# Refining a Nanobody Against a Helical Face of a Hybrid Histidine Kinase

The target is a Multi-sensor Hybrid Histidine Kinase from Pseudomonadota, possibly just one domain of it.

Target sequence: MSDADLNLLPLIDDEVIVELRDVMEDGFAELINIFLQDLPVQIEQLQGAIAQGNADDLYRVAHKLKSGCGSIGAPRLTELVRRLEQAGRQKTLEGAVELLRQAETVAGETVAGLQAQLN

The binder is a nanobody, numbered here sequentially along the chain as shown.

Starting binder sequence: QVQLQESGGGLVQAGGSLRLSCAASGNISSIFFTGWYRQAPGKEREFVAGIFRGSTSYADSVKGRFTISRDNAKNTVYLQMNSLKPEDTAVYYCAANTRSPTRMYWGQGTQVTVSS

The predicted pose of the binder on its target:
């Protein structure tokens, strides 16, 4: 999926958010906050894996982050992390620095979008 | 606790520029995101620009006109606003997210008014 196609994915999936509020009730804010607490750490781990050329760690961290992003309703970030996961799986790290740069930009937008949900 | 103090708002003619500042103090070591938001009368608060671990992001409505930056020595984040339009009129808020503890802090807001 190209950069133009990436922008067609929403930052926040409103349907996922509605479902999470319904299912989690009082736990909704805690779920968001756990994701936000973990996000900067996981991004740092991706950066470290790429810098060290460690494709297995890149795959492992990206796989976990992808699941979290999907569960919280962040499809644009999910897709970027999926591409990082694929780079780790295929041991083809040549484009991973740029993918991470894009993911950090979208992560910032996602933080803002999720915080808006926490009133 | 984190305290955020905005400054730099005011009245400006369309096409003009302003620079907003957000000075952070207190237990700031775990801040991982600082952002600017704005709220116009009768509208919901909206994201304007943010810095996540040094990477900048912008709302589509301000791309190319606004620039967010950070001076780590002063613990201050800036929003340079160029080519201002009447639609940019709002109260601008600075916000920061910390990791330890996981929390969001807000400034008091600064009024920006762009006259036509």

The site is built almost entirely from helices, and it poses a mixed chemical problem. Leu39, Pro40, Ile43, Ala107, Gly108, Val111 and Ala112 of the target form a greasy, shallow surface. Around it lie the acids Glu44, Glu104 and Glu109 and the polar residues Asn33, Gln37, Gln115 and Asn119. A binder must cover the nonpolar part while coming to terms with the polar rim.

The starting nanobody set Phe52 (CDR2) at the center of the greasy surface, with Phe32 and Phe33 (CDR1) beside it. Arg53 and Ser55 (CDR2) faced the acids, while Arg99, Thr102 and Met104 (CDR3) covered the other edge.

All structures and verdicts below were computed; no laboratory measurement supports them. Each candidate was compared with the template, meaning the best design so far.

## 1. F33S and Y58F

This candidate carried two replacements. Phe33 in CDR1 packed against the target's Gly108 and Val111, while Tyr58 in CDR2 only grazed Glu109.

Following F33S and Y58F, the modelled complex showed severely impaired binding, and the template stayed as it was. Neither new side chain could be placed with confidence. Serine is small and polar, so it probably covered the nonpolar surface poorly, though the pair does not separate its effect from that of Y58F.

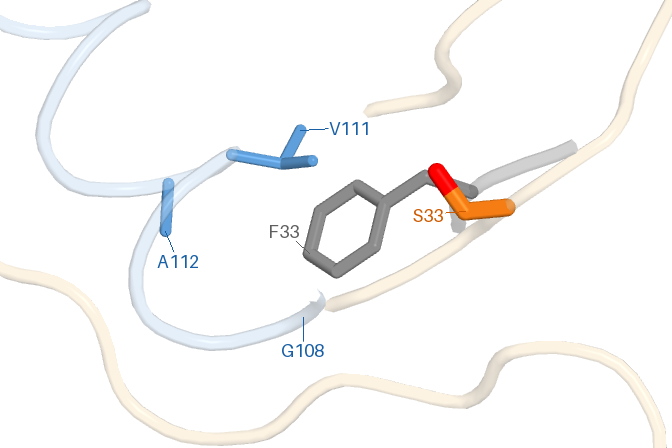
F33S laid onto the template's pose, near the target's Gly108, Val111 and Ala112, with the old side chain gray, the new one orange and target residues blue. Here and below, any dashes link polar atoms that lie close in one sampled model; the text goes by what most predictions agree on, which may be fewer bonds.

## 2. F52M and S55T

Both replacements fell in CDR2. Phe52 touched Leu39, Pro40, Ile43, Glu104, Ala107, Gly108 and Val111 of the target, and Ser55 hydrogen-bonded to Glu104.

One would expect the F52M and S55T variant, compared with the template, to bind the target far more weakly, so it was set aside. The model gave no trustworthy placement for either residue. Methionine is nonpolar but lacks an aromatic ring, which may have mattered here; the added bulk of threonine could also have contributed.

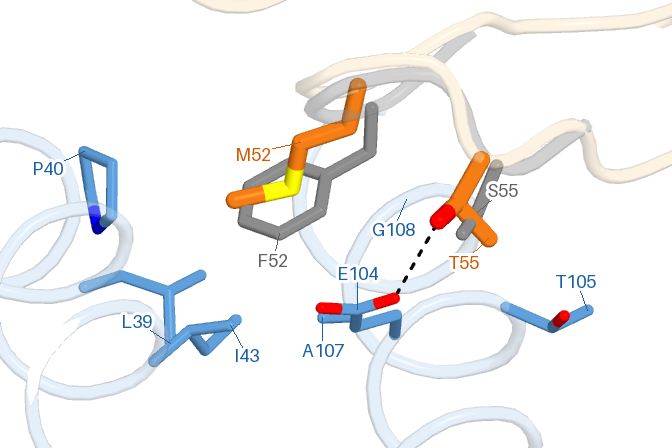
F52M and S55T near the target's Leu39, Pro40, Ile43, Glu104, Thr105, Ala107 and Gly108.

## 3. R53L

Arg53 in CDR2 packed on the target's Pro40, Ile43 and Glu44, hydrogen-bonded to Gln47 and formed a salt bridge with Glu104. The single replacement removed its charge.

R53L probably improved binding, according to the prediction, and became the new template. Leu53 kept its packing on Pro40 and Ile43 but lost the polar contacts. The pose shifted, and the side chain of the binder's Arg99 gained a hydrogen bond to the backbone of Gln37. A nonpolar side chain likely suited Pro40 and Ile43 well enough to outweigh the lost salt bridge.

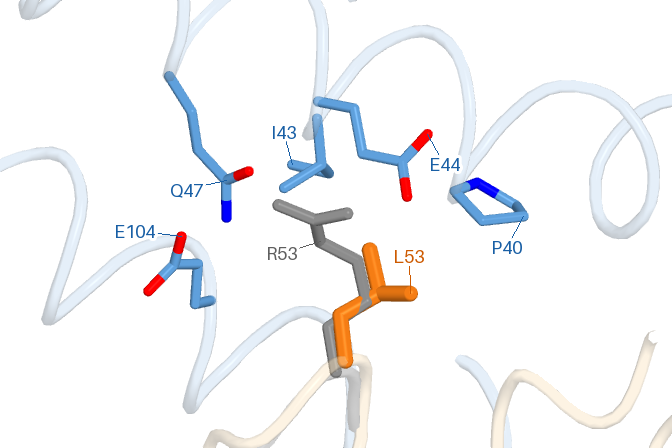
R53L near the target's Pro40, Ile43, Glu44, Gln47 and Glu104.

## 4. F33Y and N97Q

Phe33 still packed on the target's Gly108 and Val111. Asn97 in CDR3 hydrogen-bonded to Gln115. Both replacements kept the general character of the old residue while adding size.

With F33Y and N97Q installed, the nanobody was predicted to prove a far inferior binder, and the template was retained. Tyr33 and Gln97 kept the contacts of their predecessors, but packing was lost elsewhere: Phe32 on Leu36, and both Phe52 and Arg99 on Pro40. The extra size may have disturbed the fit, though the contacts do not show which replacement was responsible.

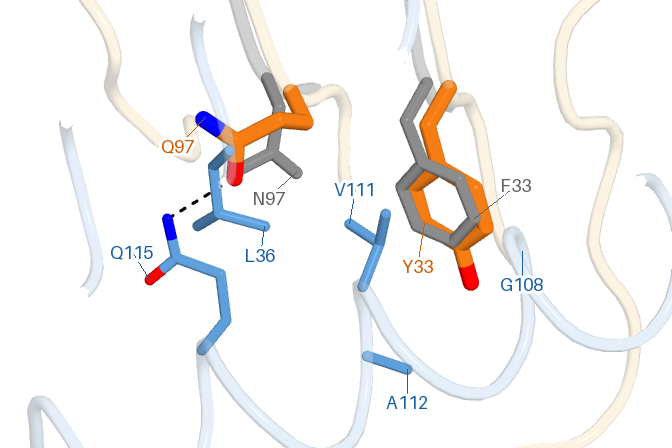
F33Y and N97Q near the target's Leu36, Gly108, Val111, Ala112 and Gln115.

## 5. F33M and F52S

This candidate changed two aromatic residues together. Phe33 lay on the target's Gly108 and Val111; Phe52 covered Leu39, Pro40, Ile43, Ala107, Gly108 and Val111.

Following F33M and F52S, the predicted binder–target complex showed drastically impaired binding, and the template did not change. Neither residue had a reliable modelled position. Losing two aromatic rings at once, one of them to a small polar serine, probably cost much nonpolar coverage.

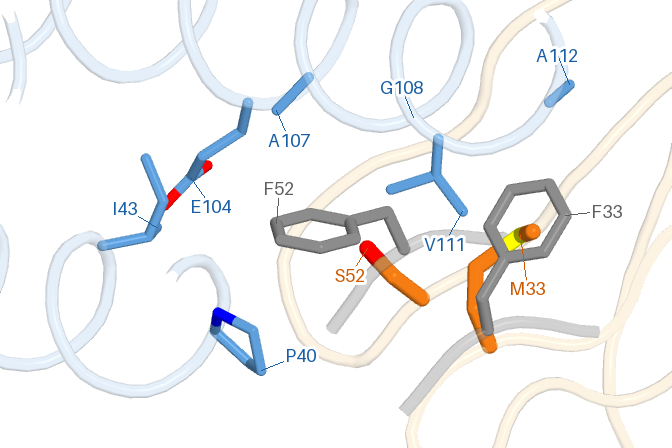
F33M and F52S laid onto the template's pose, near the target's Pro40, Ile43, Glu104, Ala107, Gly108, Val111 and Ala112.

## 6. S55N and T102Q

Ser55 in CDR2 packed on and hydrogen-bonded to the target's Glu104, while Thr102 in CDR3 packed on Asn33. Both replacements brought longer, amide-bearing side chains.

One would expect the S55N and T102Q variant to bind the target more weakly than the template, which was therefore kept. Yet the new residues made more contacts: Asn55 also hydrogen-bonded to Thr105, and Gln102 hydrogen-bonded to Asn33 and reached Leu36 and Gln37. Phe32 lost Leu36, and Ser57 lost a hydrogen bond to the backbone of Thr105. Perhaps the larger side chains gained their contacts at their neighbors' expense.

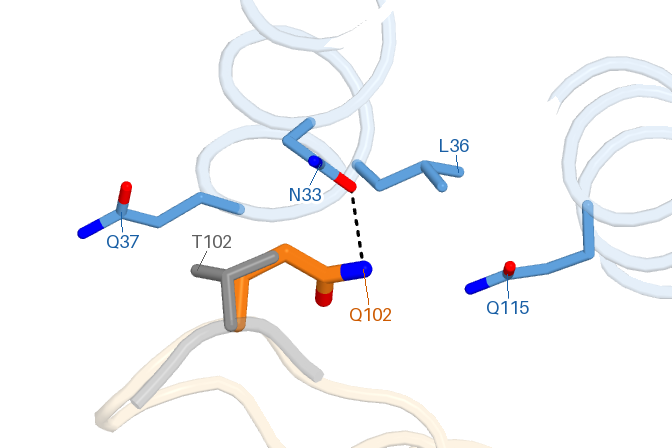
T102Q near the target's Asn33, Leu36, Gln37 and Gln115.

## 7. F32Y and S55A

Phe32 in CDR1 packed on the target's Leu36 and Pro40, and Ser55 packed on and hydrogen-bonded to Glu104. One replacement added a hydroxyl group; the other removed one.

F32Y and S55A together probably improved binding, by the model's estimate, and both were carried into the new template. Tyr32 kept Pro40 and exchanged Leu36 for Val111. Ala55 still packed on Glu104 without the hydrogen bond, which seems to have been dispensable in this combination. How much each replacement contributed is unknown.

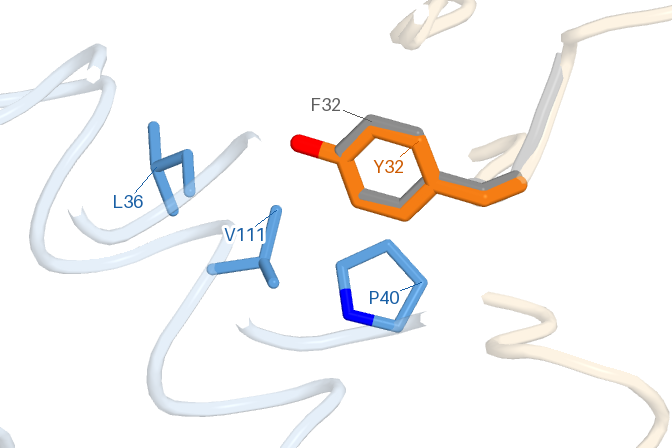
F32Y near the target's Leu36, Pro40 and Val111.

## 8. Y32W and F52L

Tyr32 now packed on the target's Pro40 and Val111, and Phe52 still covered the center of the greasy surface. The candidate enlarged the first aromatic and replaced the second with an aliphatic side chain.

With Y32W and F52L installed, the nanobody was expected to prove a far inferior binder, so the template stood. The modelled pose was different: Trp32 packed on Glu19, Leu20 and Val23, and Leu52 on Met24 and Leu31. Changing the size and shape of two central side chains may have weakened the hold on the original site, but the pair leaves the cause open.

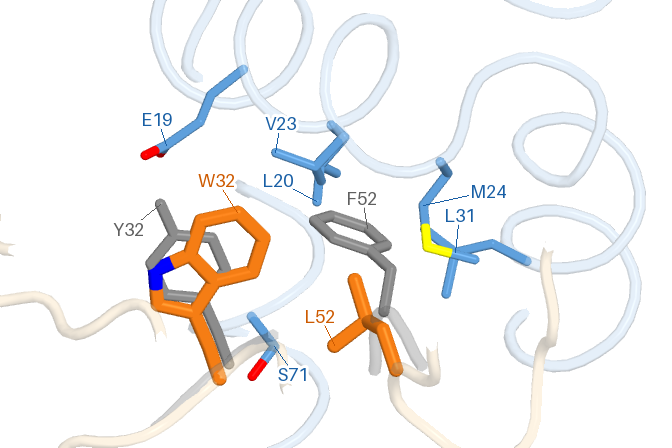
Y32W and F52L in the new pose, near the target's Glu19, Leu20, Val23, Met24, Leu31 and Ser71.

## 9. R99N

Arg99 in CDR3 packed on the target's Pro40 and Val41. This lone replacement installed a shorter, uncharged side chain.

Following R99N, the modelled complex showed impaired binding, and Arg99 remained in the template. The binder settled in a different pose, with Asn99 hydrogen-bonded to Ser71. Asparagine was probably too short to replace arginine's packing.

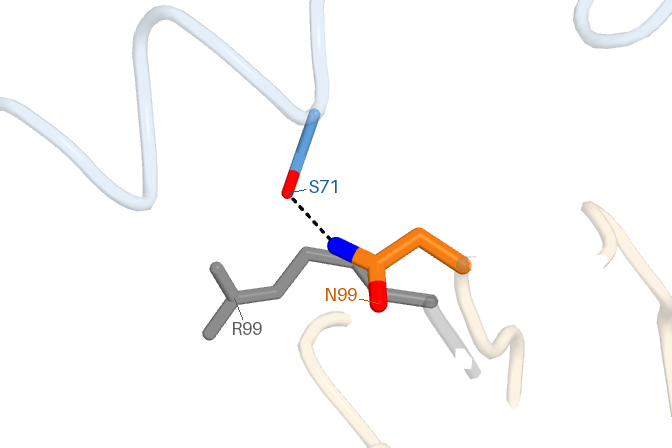
R99N in the new pose, near the target's Ser71.

## 10. R99Q

The same arginine, still packed on the target's Pro40 and Val41, was replaced by glutamine, which is longer than asparagine but also uncharged.

One would expect the R99Q variant, compared with the template, to bind the target more weakly, and it was not kept. The pose again differed: the Gln99 side chain hydrogen-bonded to the backbone of Gly70 and packed on Ser71. Restoring some length was evidently not enough; the missing charge may matter, although no contact shows how.

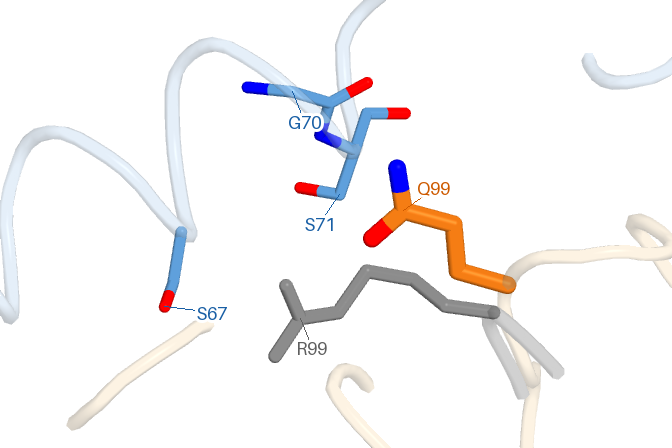
R99Q in the new pose, near the target's Ser67, Gly70 and Ser71.

## 11. F33V

Phe33 packed on the target's Gly108 and Val111. Here it was replaced alone, by a smaller side chain that was still nonpolar.

F33V probably impaired binding severely, in the model's judgment, and the template kept its phenylalanine. Val33 had no confident placement. Since valine is nonpolar too, the likely deficit was size or aromaticity rather than greasiness.

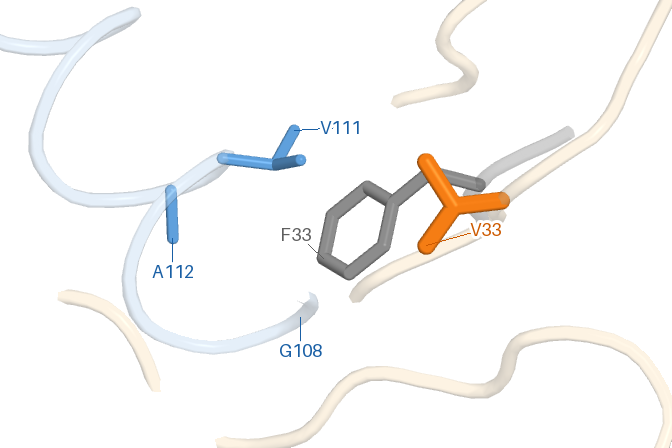
F33V laid onto the template's pose, near the target's Gly108, Val111 and Ala112.

## 12. T56P and M104E

Thr56 in CDR2 made only marginal contact with the target's Thr105. Met104 in CDR3 packed on Gln115. The candidate combined a rigid residue with an acidic one.

With T56P and M104E installed, the nanobody was predicted to prove a superior binder, and both replacements entered the template. The backbone of Pro56 hydrogen-bonded to Thr105, and Ser57 gained packing there. The binder's new Glu104 kept its packing on Gln115 and added a hydrogen bond to Asn119. A charged, polar side chain plausibly suited this polar edge better than methionine, but the two contributions were not separated.

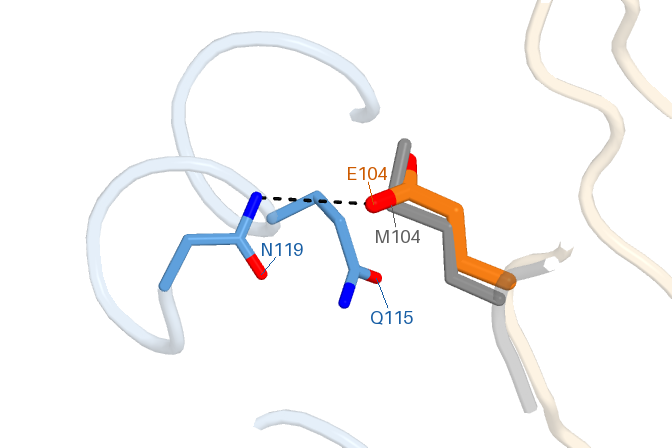
M104E near the target's Gln115 and Asn119.

## 13. F33W and L53F

Phe33 packed on the target's Gly108 and Val111, and Leu53 on Pro40, Ile43 and Glu44. Both replacements brought larger aromatic side chains.

Following F33W and L53F, the computed complex showed gravely impaired binding, leaving the template unchanged. Phe53 kept all of Leu53's contacts, but Trp33 kept only Gly108. Tyr37 gained a hydrogen bond to Gln115 and Ala55 gained packing on Thr105, while Tyr32 lost Val111, Tyr37 lost Ala112 and Phe52 lost Pro40. The added bulk probably crowded the interface.

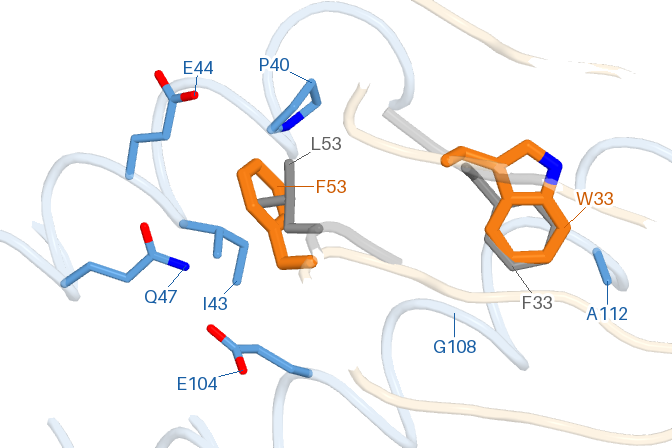
F33W and L53F near the target's Pro40, Ile43, Glu44, Gln47, Glu104, Gly108 and Ala112.

## 14. Y32V

Tyr32 in CDR1 packed on the target's Pro40 and Val111. Valine replaced it alone, removing both the ring and the hydroxyl group.

One would expect the Y32V variant to bind the target far more weakly than the template, which kept its tyrosine. The model found no dependable position for Val32. Its small side chain probably covered too little of the surface.

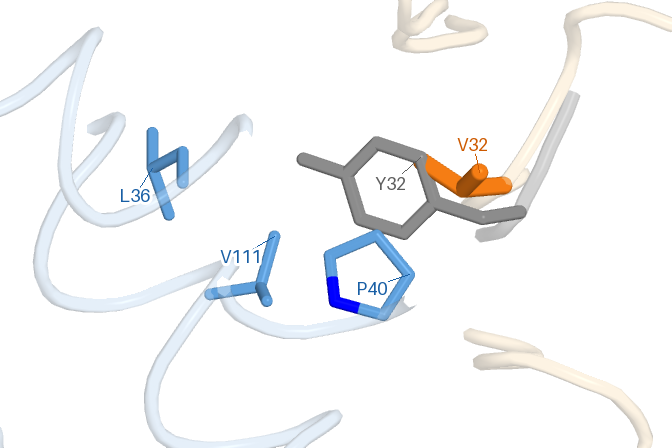
Y32V near the target's Leu36, Pro40 and Val111.

## 15. A55F and S57Y

Two small CDR2 residues received large aromatic replacements. Ala55 packed on the target's Glu104, and Ser57 on Thr105 and Glu109.

A55F and S57Y together probably impaired binding badly, the prediction indicated, and neither was adopted. Both new side chains lacked a confident placement. There was likely little room for so much added bulk, though either residue could have been the main problem.

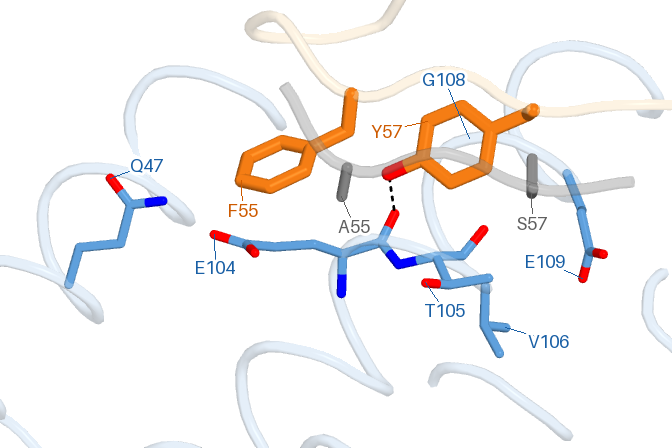
A55F and S57Y near the target's Gln47, Glu104, Thr105, Val106, Gly108 and Glu109.

## 16. F33E

Phe33 again packed on the target's Gly108 and Val111. This single replacement put a negative charge there.

With F33E installed, the nanobody was predicted to prove a vastly inferior binder, and the template remained in place. Glu33 still touched Gly108 and Val111, but Tyr37 lost Ala112 and Ser57 lost Thr105. A charged group was probably a poor match for this nonpolar patch, even with its direct contacts preserved.

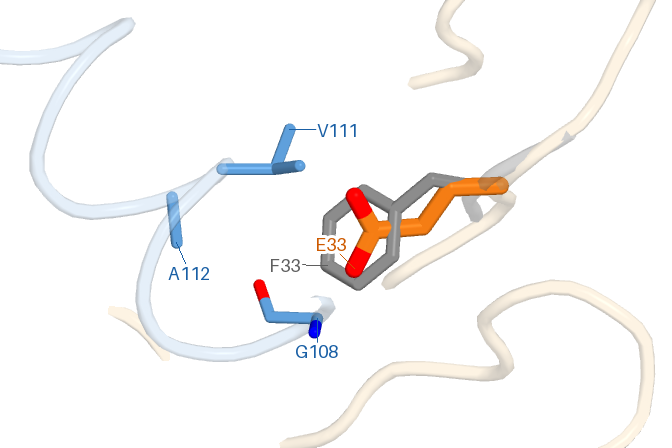
F33E near the target's Gly108, Val111 and Ala112.

## 17. P56T and R99A

The backbone of Pro56 hydrogen-bonded to the target's Thr105, and Arg99 packed on Pro40 and Val41. The candidate restored threonine at the first position and cut the second side chain down to alanine.

Following P56T and R99A, the modelled complex showed profoundly impaired binding, and the template was kept. Thr56 and Ala99 each made only slight contact, with Thr105 and Gln37 respectively, and Ser57 lost its packing on Thr105. Alanine was probably too small to replace arginine's packing, but the share due to P56T is unclear.

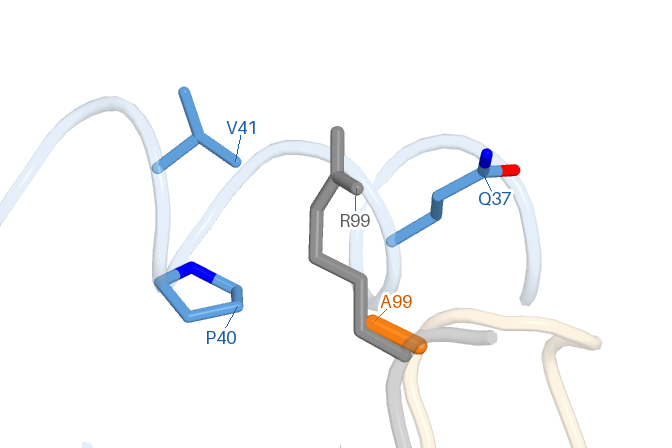
R99A near the target's Gln37, Pro40 and Val41.

## The final design

The best design overall was the candidate from trial 12, which combined F32Y, R53L, S55A, T56P and M104E. It was predicted to bind far better than the starting nanobody.

Final binder sequence: QVQLQESGGGLVQAGGSLRLSCAASGNISSIYFTGWYRQAPGKEREFVAGIFLGAPSYADSVKGRFTISRDNAKNTVYLQMNSLKPEDTAVYYCAANTRSPTREYWGQGTQVTVSS

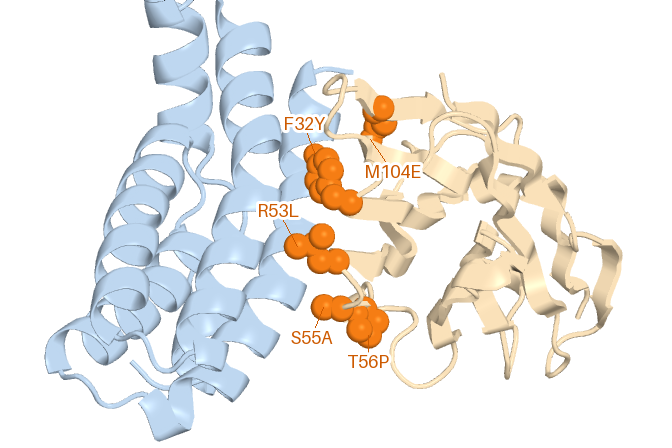
The whole final complex, with the target pale blue, the binder pale orange and the side chains that differ from the start shown as orange spheres.

## What this target wants from a binder

The predictions favor aromatic side chains over the target's greasy center. Position 33 was the most exacting: phenylalanine was favored over every alternative tried, and valine and glutamate failed there on their own. Phenylalanine at 52 also looks central, although its replacements were always tested in pairs. Position 32 favors tyrosine, but its gain over phenylalanine came alongside S55A; valine alone failed.

At 53, leucine was favored over arginine in a direct test, so a salt bridge to the target's Glu104 is not essential. Position 55 appears to want a small residue such as alanine, since asparagine, threonine and phenylalanine all appeared in losing pairs. Arginine is the choice at 99, where asparagine and glutamine each did worse alone.

Proline at 56 and glutamate at 104 are favored as a pair, linking the binder to the target's Thr105 and Asn119. The main things to avoid are polar, charged or undersized replacements at 33, extra bulk in the tight parts of CDR2, and the assumption that more hydrogen bonds must mean a better design.